Q: Let's start with the sequences. The target is the DNA-binding protein HU-alpha from Pseudomonas: MNKKQLINDIAKRAEMTRVEAGFVLNEFLDAVASALIAGERISLVGFGQFTVNHVPKRQGRNPQTGKKITIAARNKPVFKPGKKLKEAVR
The starting binder is a 90-residue minibinder, the first parent sequence: SPRENARTAFELLKILFSPSSKEEVDAKEDEFISVAKGAGDRALLIAGRIMFLLLGPEAAEAKEKYDKAVREEGPEKAARILLEAVKEHQ

Computed backbone of the complex, before any changes:
Amino acid sequence: MNKKQLINDIAKRAEMTRVEAGFVLNEFLDAVASALIAGERISLVGFGQFTVNHVPKRQGRNPQTGKKITIAARNKPVFKPGKKLKEAVR
Amino acid sequence: SPRENARTAFELLKILFSPSSKEEVDAKEDEFISVAKGAGDRALLIAGRIMFLLLGPEAAEAKEKYDKAVREEGPEKAARILLEAVKEHQ
């Protein structure tokens, strides 16, 4: 399923025009991205949560030389499915 | 415009996404009603149609009451119906 097909499905399910569904989908994607960039989360009742996991700086070793290396900290965007969604997919 | 309606609808939805208890829904009431009073009917309908998709078929009676309130009873009554449906889902 591509974005156009998803927009068409949203329009049918939500009883709105395809133009409206397209703008709503774009607003949703923008809201999720903006929230995660700001270090916030979006919780969707009955579905799940978009959030950021902070992976801290770590020490590792080069497997070829044995030299100590620093693995940089990073932020990882993640989706945490809610119970209802996990059960539906099982 | 469809774009502005979608943007306003999503402003409404963001207020309703984060609560995780009945008390948190109550805490959002004044903010949600204030934004809803400035929204047009179409933005209110879009917001409700998306929210009721997330709440699922158990909310079908509330969806019908909401749609009628948007068209016939005004944004504050519509907003209160949507808030109650979200609160009951908690």
């Amino acid at each position: 399923m591509n974005k156009k097909q998803l927009i068409n499905d949203i329009a049918k399910r939500a009883e709105m025009t395809r133009v409206e569904a397209g703008f709503v989908l774009n607003e949703f994607l923008d809201a999720v991205a903006s929230a995660l960039i700001a270090g916030e989360r979006i919780s969707l009742v009955g579905f799940g949560q978009f959030t950021v996991n902070h992976v801290p700086k770590r020490q590792g070793r080069n497997p070829q030389t044995g030299k100590k290396i620093t693995i940089a900290a990073r932020n990882k965007p993640v989706f945490k499915p809610g119970k209802k969604l996990k059960e539906a997919v099982r | 415009s469809p774009r502005e309606n979608a943007r306003t609808a999503f402003e409404l939805l963001k207020i309703l996404f984060s609560p995780s208890s009945k008390e948190e829904v109550d805490a959002k009431e004044d903010e949600f009603i204030s934004v809803a009073k400035g929204a047009g009917d179409r933005a209110l309908l879009i917001a409700g149609r998306i929210m009721f998709l997330l709440l699922g078929p158990e909310a079908a009676e509330a969806k019908e009451k909401y749609d009628k309130a948007v068209r016939e009873e005004g944004p504050e009554k519509a907003a209160r119906i949507l808030l109650e449906a979200v609160k009951e889902h908690q």

Q: Where on the target does the binder sit?

A: On a mostly helical face. Binder helix 1 lies along the target's Val19, Phe23, Val24, Glu27, Phe28 and Ala31, a greasy strip edged with acid. Binder helix 3 covers Arg13 to Glu20, and its far end nears the target's strand and loop residues Leu44, Val45 and Phe47. Salt bridges join binder Arg7 to Glu27, Arg42 to Glu20, Glu58 to Lys84 and Lys63 to Glu15. Structures and binding verdicts alike come from computation here; nothing has been measured at the bench.

Q: First mutant: p.Phe10Met, in helix 1. Phe10 rests on the target's Glu27, Phe28 and Ala31. Tell me what the swap does to affinity for the target.

A: Raises it, by prediction, so Met10 joins the parent sequence. Met10 keeps all three contacts, and binder Lys14 now reaches the target's Ala31, while binder Leu53 loses Ala14. Perhaps a flexible, nonpolar chain suits this strip better than a rigid ring.

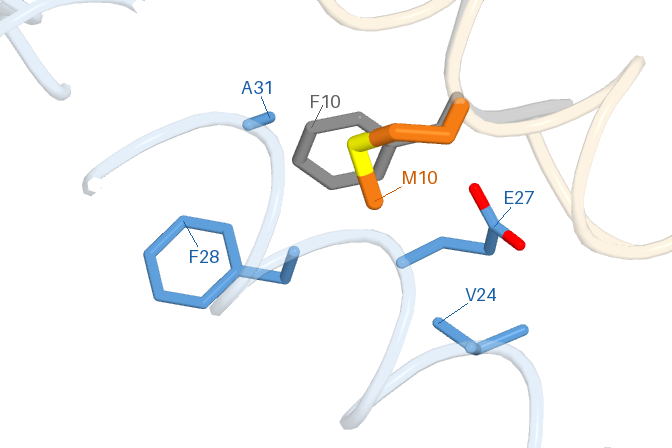
Close-up of p.Phe10Met, with the old side chain gray, the new one orange, and the target's Val24, Glu27, Phe28 and Ala31 blue. Throughout, dashed lines are the polar contacts of just the one model drawn; the description keeps to bonds found in a majority of the models.

Q: Next, p.Ile50Leu in helix 3. Ile50 sits against the target's Met16 and Val24. Is binding better after this swap, or not?

A: Not better; predicted unchanged, so Ile50 stays. Leu50 touches the same two residues. Binder Phe17 gains a backbone hydrogen bond with the target's Ser43, and binder Leu54 meets Phe47, yet neither shifts the verdict. The two side chains are equally greasy and similar in size, which probably explains the tie.

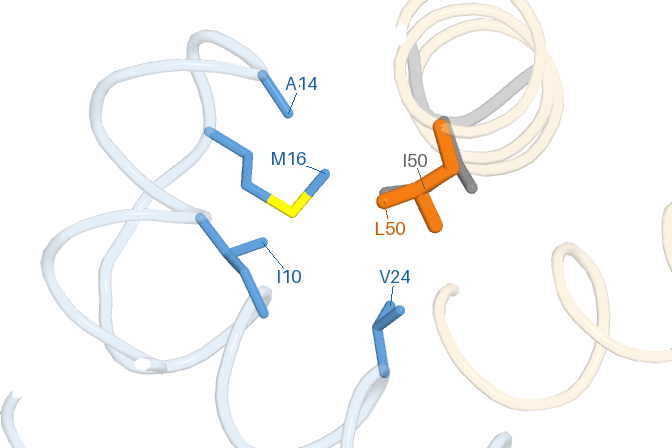
Close-up of p.Ile50Leu beside the target's Ile10, Ala14, Met16 and Val24.

Q: Now p.Leu53Phe, also in helix 3. Leu53 lies against the target's Arg13. Predict the consequence for target engagement.

A: Probably weaker engagement, so the swap is dropped. Phe53 finds no lasting contact, and its neighbours slip too: binder Ile46 loses Glu20, Arg49 loses Ala14 and Ile50 loses Met16. The likely reason is size, with the ring too bulky for leucine's place.

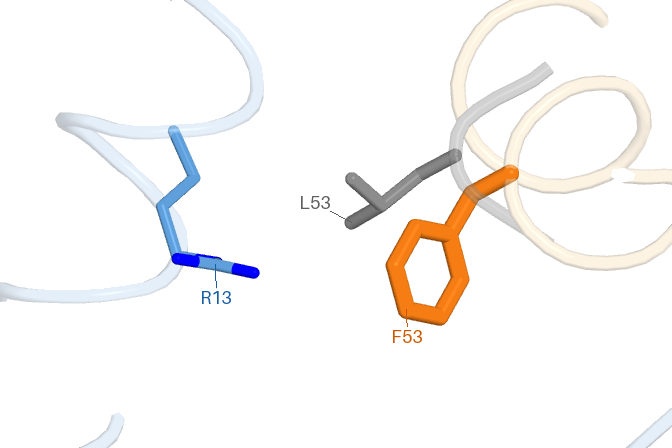
Close-up of p.Leu53Phe near the target's Arg13.

Q: A double mutant: p.Arg3Pro with p.Phe17Asn, both in helix 1. Arg3 lies on the target's Phe23; Phe17 sits among Phe28, Ile42 and Leu44. State whether the pair is favourable or unfavourable for binding.

A: Unfavourable, and by a large predicted margin; the parent sequence stands. The model no longer places the binder reliably, so there are no new contacts to interpret. Asparagine is a poor match for a greasy pocket, and proline tends to disrupt helices, but the pair can't tell us which swap does the damage.

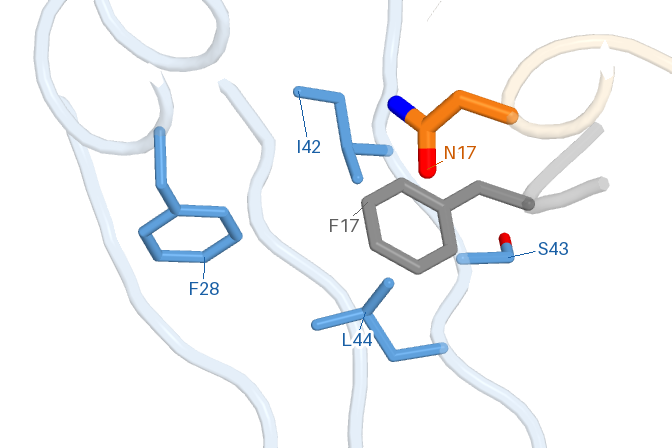
Close-up of p.Phe17Asn beside the target's Phe28, Ile42, Ser43 and Leu44.

Q: Another pair, in helix 3: p.Arg42Met with p.Arg49Asp. Arg42 forms a salt bridge with the target's Glu20. Arg49 rests on Ala14 and Glu15, and its side chain both pairs with Glu15's charge and hydrogen-bonds to that residue's backbone. Tell me what this does to affinity for the target.

A: Lowers it, with a large predicted drop, and neither swap is kept. Again the model gives no dependable placement. Two positive charges facing acidic target residues are gone, and one has become negative, so lost attraction is the likely cause. The shares of the two swaps remain unknown.

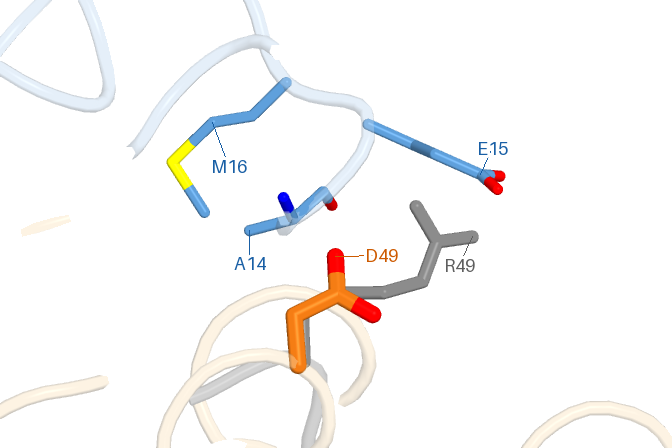
Close-up of p.Arg49Asp near the target's Ala14, Glu15 and Met16.

Q: Then p.Pro2Ser, at the start of helix 1. Pro2 touches the target's Val19 and Phe23. Is binding better after it, or not?

A: Not better; the prediction is level, and Pro2 stays. Ser2 keeps Phe23 but loses Val19, while binder Leu53 regains the target's Ala14. Serine is smaller and more polar, so the lost contact makes sense; it seems to matter little at this end of the helix.

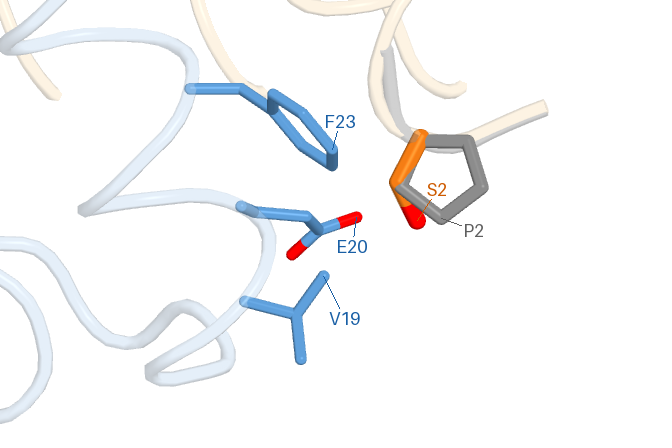
Close-up of p.Pro2Ser with the target's Val19, Glu20 and Phe23.

Q: Back to helix 3 for p.Arg49Glu with p.Leu55Met. Arg49 still holds the target's Glu15 and touches Ala14; Leu55 only grazes Val45. Predict the consequence for target engagement.

A: Probably weaker engagement, so both swaps are set aside. Met55 does well on paper, lying against the target's Val45 with a backbone hydrogen bond to Lys84, and binder Phe17 pairs with Ser43 through the backbone. Glu49, though, keeps only Ala14 and sits near Glu15 with the same charge. That repulsion is the likelier culprit, though the pair doesn't prove it.

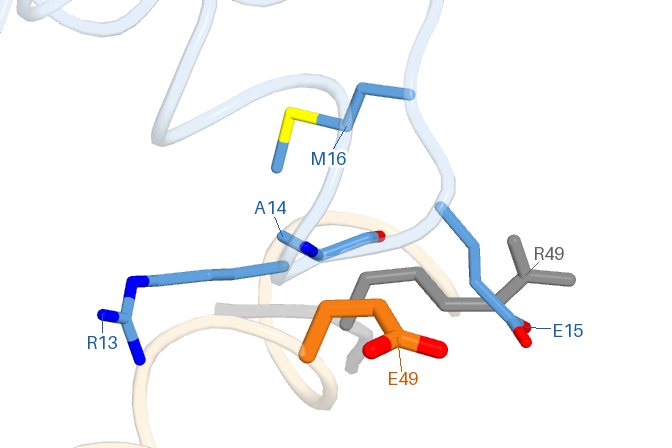
Close-up of p.Arg49Glu beside the target's Arg13, Ala14, Glu15 and Met16.

Q: What about p.Arg42Gln alone? Arg42 has its salt bridge with the target's Glu20. State whether the swap is favourable or unfavourable for binding.

A: Unfavourable, on the prediction, and Arg42 remains. Gln42 still hydrogen-bonds to Glu20, but without a positive charge. Binder Leu53 gains Ala14 while Ile50 loses Met16. An uncharged partner probably holds an acid less firmly here.

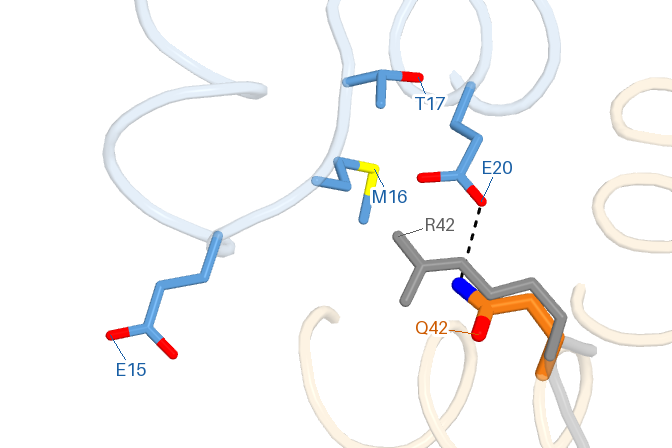
Close-up of p.Arg42Gln with the target's Glu15, Met16, Thr17 and Glu20.

Q: And p.Arg49Lys, which keeps the charge at the position that grips the target's Glu15 and touches Ala14? Tell me what it does to affinity for the target.

A: Leaves it unchanged, as far as the model can tell, so Arg49 stays. The side chain of Lys49 hydrogen-bonds to the backbone of the target's Ala14 and Glu15 and lies on Ala14 and Met16. The salt bridge to Glu15 is gone, binder Leu53 gains Ala14, and Ile46 loses Met16. A positive, hydrogen-bonding side chain seems to be what matters, whether arginine or lysine.

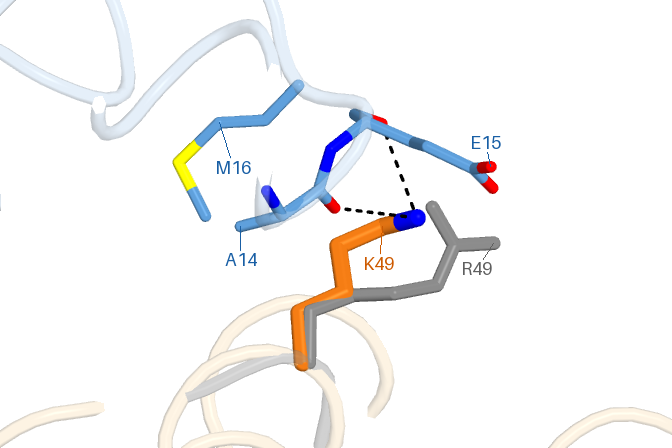
Close-up of p.Arg49Lys near the target's Ala14, Glu15 and Met16.

Q: Now a loop swap, p.Pro19Val. Pro19 has no lasting contact with the target. Is binding better after it, or not?

A: Better, yes, according to the prediction, and Val19 is carried forward with Met10. Val19 itself only brushes the target's Ser43. Nearby, binder Phe17 gains a backbone hydrogen bond with Ser43, and Leu54 reaches Phe47. The same two gains came with the neutral p.Ile50Leu, so they don't explain the result. Valine, unlike proline, has a backbone N–H free to hydrogen-bond, which may help the loop settle.

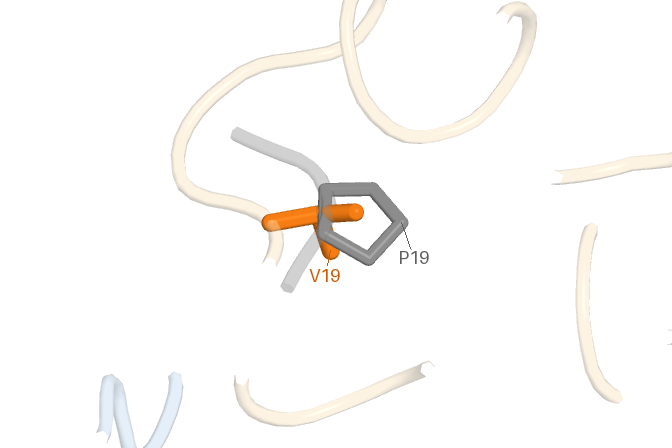
Close-up of p.Pro19Val, where no target residue is close enough to be drawn.

Q: Next, p.Leu54Ile in helix 3. Leu54 lies against the target's Leu44 and Phe47. Predict the consequence for target engagement.

A: Probably no change in engagement, so Leu54 stays for now. Ile54 keeps Leu44 but lets go of Phe47, while binder His89 gains Val45. Both side chains are nonpolar and alike in size, which fits a draw.

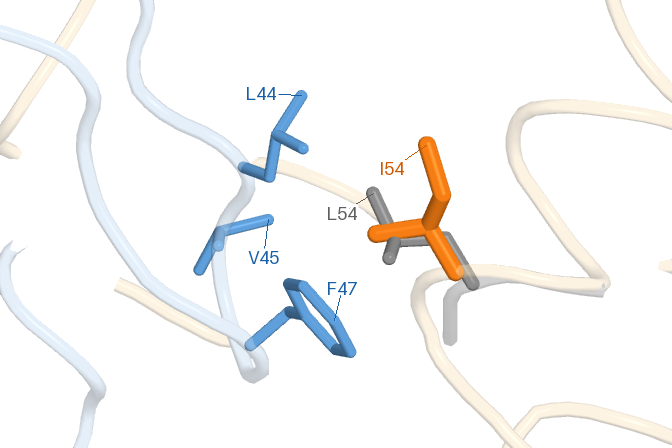
Close-up of p.Leu54Ile beside the target's Leu44, Val45 and Phe47.

Q: The same p.Leu54Ile, now joined by p.Met51Gln. Met51 just grazes the target's Val45; Leu54 touches Leu44 and Phe47 as before. State whether the pair is favourable or unfavourable for binding.

A: Favourable, by prediction, and both swaps enter the parent sequence. Gln51 still only skims Val45, and Ile54 again keeps Leu44 alone. Binder Leu55 gains a backbone hydrogen bond to the target's Lys84. Since p.Leu54Ile is neutral by itself, the gain needs Gln51, alone or in combination. The contacts don't show how it helps.

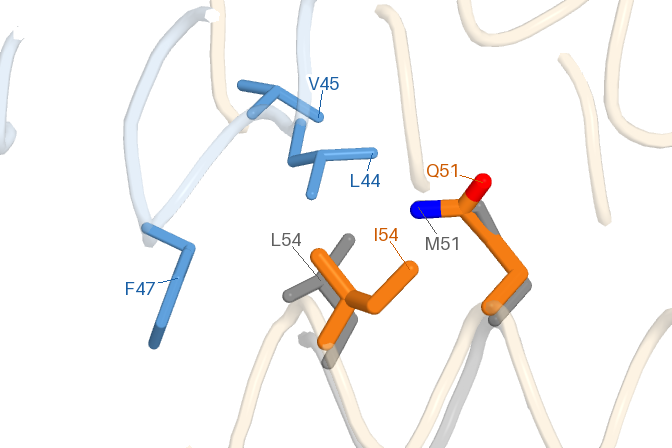
Close-up of p.Leu54Ile and p.Met51Gln with the target's Leu44, Val45 and Phe47.

Q: Now p.Glu58Met, in a loop, with p.Lys63Gly, in helix 4. Each old residue forms a salt bridge, Glu58 with the target's Lys84 and Lys63 with Glu15. Tell me what removing both does to affinity for the target.

A: Leaves it unchanged, in the model's estimate, and the parent sequence keeps both. Met58 scarcely meets Lys84, Gly63 touches nothing, and binder Arg49 loses its salt bridge to Glu15 as well. On paper that is a real loss of charge pairing, and the contacts don't explain why it costs nothing.

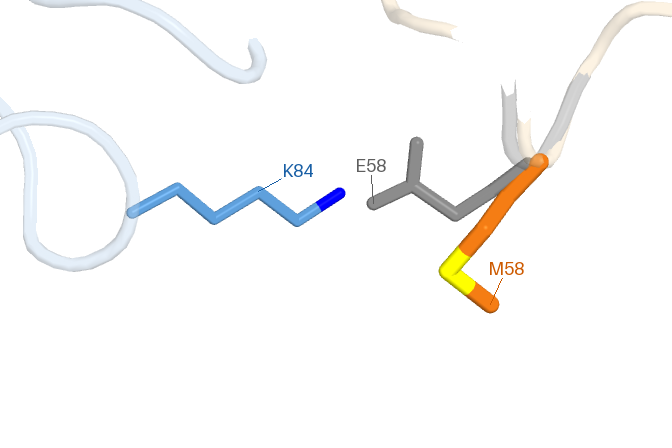
Close-up of p.Glu58Met near the target's Lys84.

Q: Then p.Asn5Asp, in helix 1, with p.His89Asn, in helix 5. Asn5 has no lasting contact; His89 rests on the target's Val45. Is binding better after the pair, or not?

A: Not better; predicted unchanged, and neither swap is adopted. Asp5 comes near the target's Glu20, a like charge, and Asn89 hardly meets Val45. Neither change looks helpful, yet the outcome holds level, so both positions may lie at the tolerant edge of the interface.

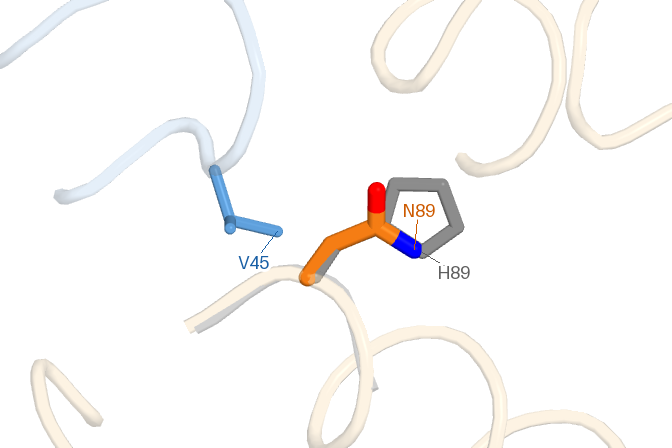
Close-up of p.His89Asn with the target's Val45.

Q: Back to position 10, with p.Met10Glu. Met10 covers the target's Glu27, Phe28 and Ala31. Predict the consequence for target engagement.

A: Probably much weaker engagement, so Met10 stays. Glu10 keeps only Glu27, losing Phe28 and Ala31. A negative side chain beside an acidic residue, on an otherwise greasy strip, is a likely reason.

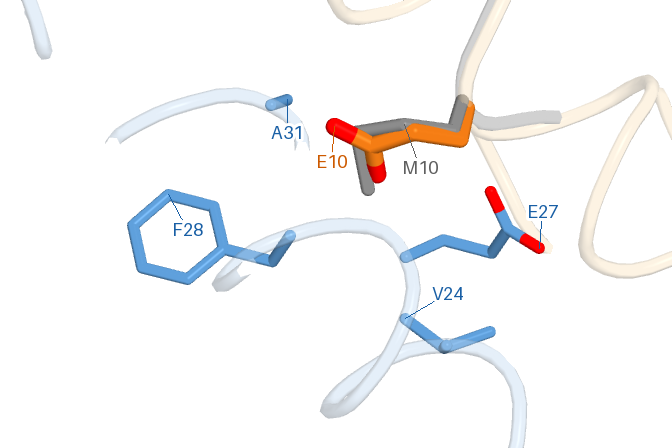
Close-up of p.Met10Glu beside the target's Val24, Glu27, Phe28 and Ala31.

Q: And position 53 again, with p.Leu53Lys. Leu53 still lies against the target's Arg13. State whether the swap is favourable or unfavourable for binding.

A: Unfavourable, with a large predicted loss, and Leu53 remains. Lys53 has no lasting contact. Binder Val19 and Leu55 lose backbone hydrogen bonds to the target's Ser43 and Lys84, and Ile46 loses Glu20. Phenylalanine failed here too, so the spot seems to want a nonpolar side chain no bulkier than leucine.

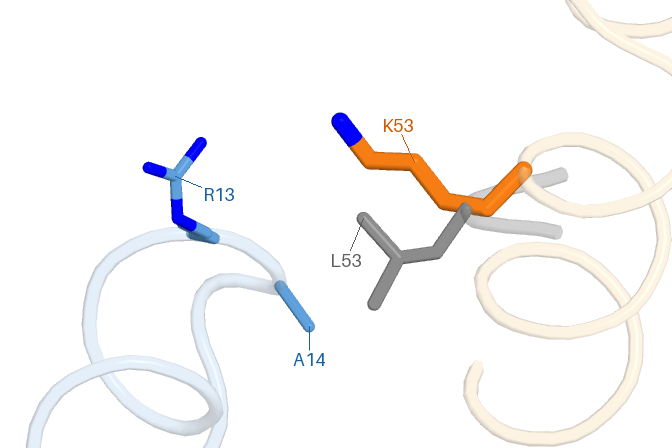
Close-up of p.Leu53Lys near the target's Arg13 and Ala14.

Q: A pair: p.Lys14Ala, in helix 1, with p.Ile46Lys, in helix 3. Lys14 touches the target's Ala31; Ile46 sits on Met16 and Glu20. Tell me what it does to affinity for the target.

A: Lowers it sharply, the model predicts, and both swaps are rejected. Lys46 even gains a salt bridge with Glu20 while still touching Met16. But Ala14 reaches nothing, binder Pro2 loses Val19, Ile50 loses Met16, and Arg49 trades its salt bridge with Glu15 for simple contact. An added charge may not repay a lost greasy side chain, though the two swaps can't be separated.

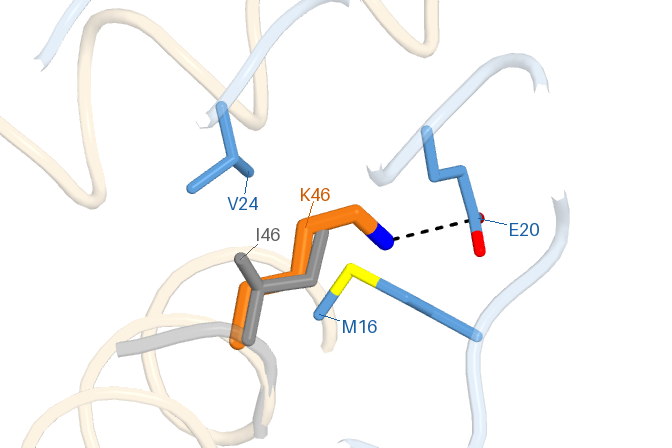
Close-up of p.Ile46Lys with the target's Met16, Glu20 and Val24.

Q: Another pair: p.Arg7Gln, in helix 1, with p.Ile54Met, in helix 3. Arg7 lies along the target's Glu27 and forms a salt bridge with it; Ile54 touches Leu44. Is binding better after the pair, or not?

A: Not. It's much worse by prediction, and the parent sequence stands. Gln7 still touches Glu27 but can't form the salt bridge, while Met54 keeps Leu44. Binder Val19 loses its backbone bond to Ser43, and Leu55 loses both Val45 and Lys84. The missing charge is a plausible cause, but p.Ile54Met isn't cleared.

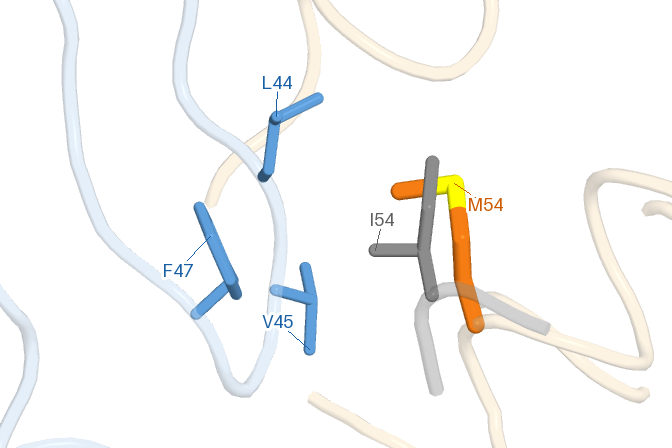
Close-up of p.Ile54Met beside the target's Leu44, Val45 and Phe47.

Q: Then p.Ala6Gln, in helix 1. Ala6 nestles against the target's Phe23 and Val24. Predict the consequence for target engagement.

A: Probably weaker engagement, so Ala6 stays. Gln6 touches Glu20 and Phe23 but loses Val24, and binder Pro2 and Arg3 both come away from Phe23. A longer, polar side chain probably crowds a close, greasy contact.

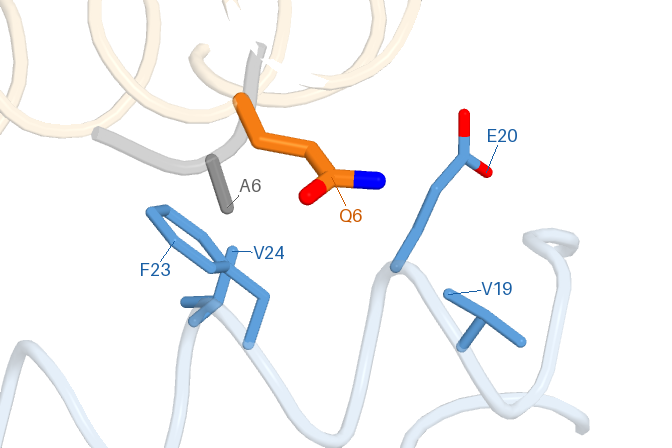
Close-up of p.Ala6Gln with the target's Val19, Glu20, Phe23 and Val24.

Q: So which sequence comes out best overall?

A: The parent sequence as it now stands, carrying p.Phe10Met, p.Pro19Val, p.Met51Gln and p.Leu54Ile. It is predicted to bind far better than the starting design: SPRENARTAMELLKILFSVSSKEEVDAKEDEFISVAKGAGDRALLIAGRIQFLILGPEAAEAKEKYDKAVREEGPEKAARILLEAVKEHQ

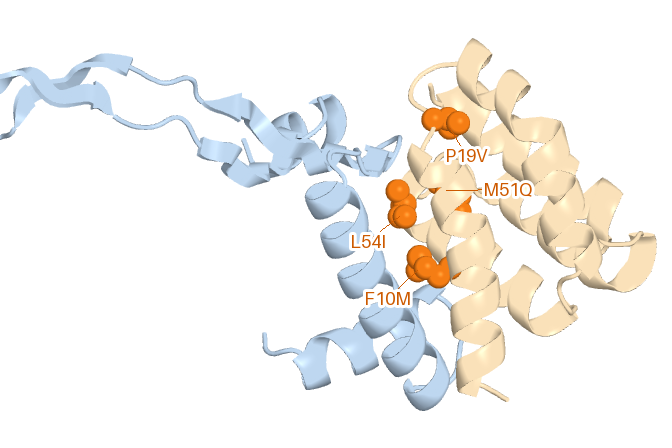
The whole final complex, target pale blue and binder pale orange, with the side chains that differ from the start as orange spheres.

Q: What does this target want from a binder?

A: The predictions favor a greasy core ringed by positive charge. On helix 1, position 10 wants a flexible nonpolar side chain over the target's Phe28 and Ala31, and position 6 wants a small one against Phe23 and Val24. On helix 3, position 53 suits leucine, not a bulky ring or a charge, while position 50 accepts isoleucine or leucine.

Opposite the target's acids, keep positive charge: arginine at 42 facing Glu20, and arginine or lysine at 49 facing Glu15. Arg7 facing Glu27 probably belongs with them, and Phe17 and Ile46 probably belong to the greasy core, but those three were changed only in pairs. At position 19, valine is favored over proline. Gln51 with Ile54 helps for reasons the contacts leave open.

Avoid negative side chains near Glu15 and Glu27, and polar ones where the target is greasy. The edge is more forgiving: positions 2, 58, 63 and 89 all tolerate lost contacts in the model, so effort is better spent on the core.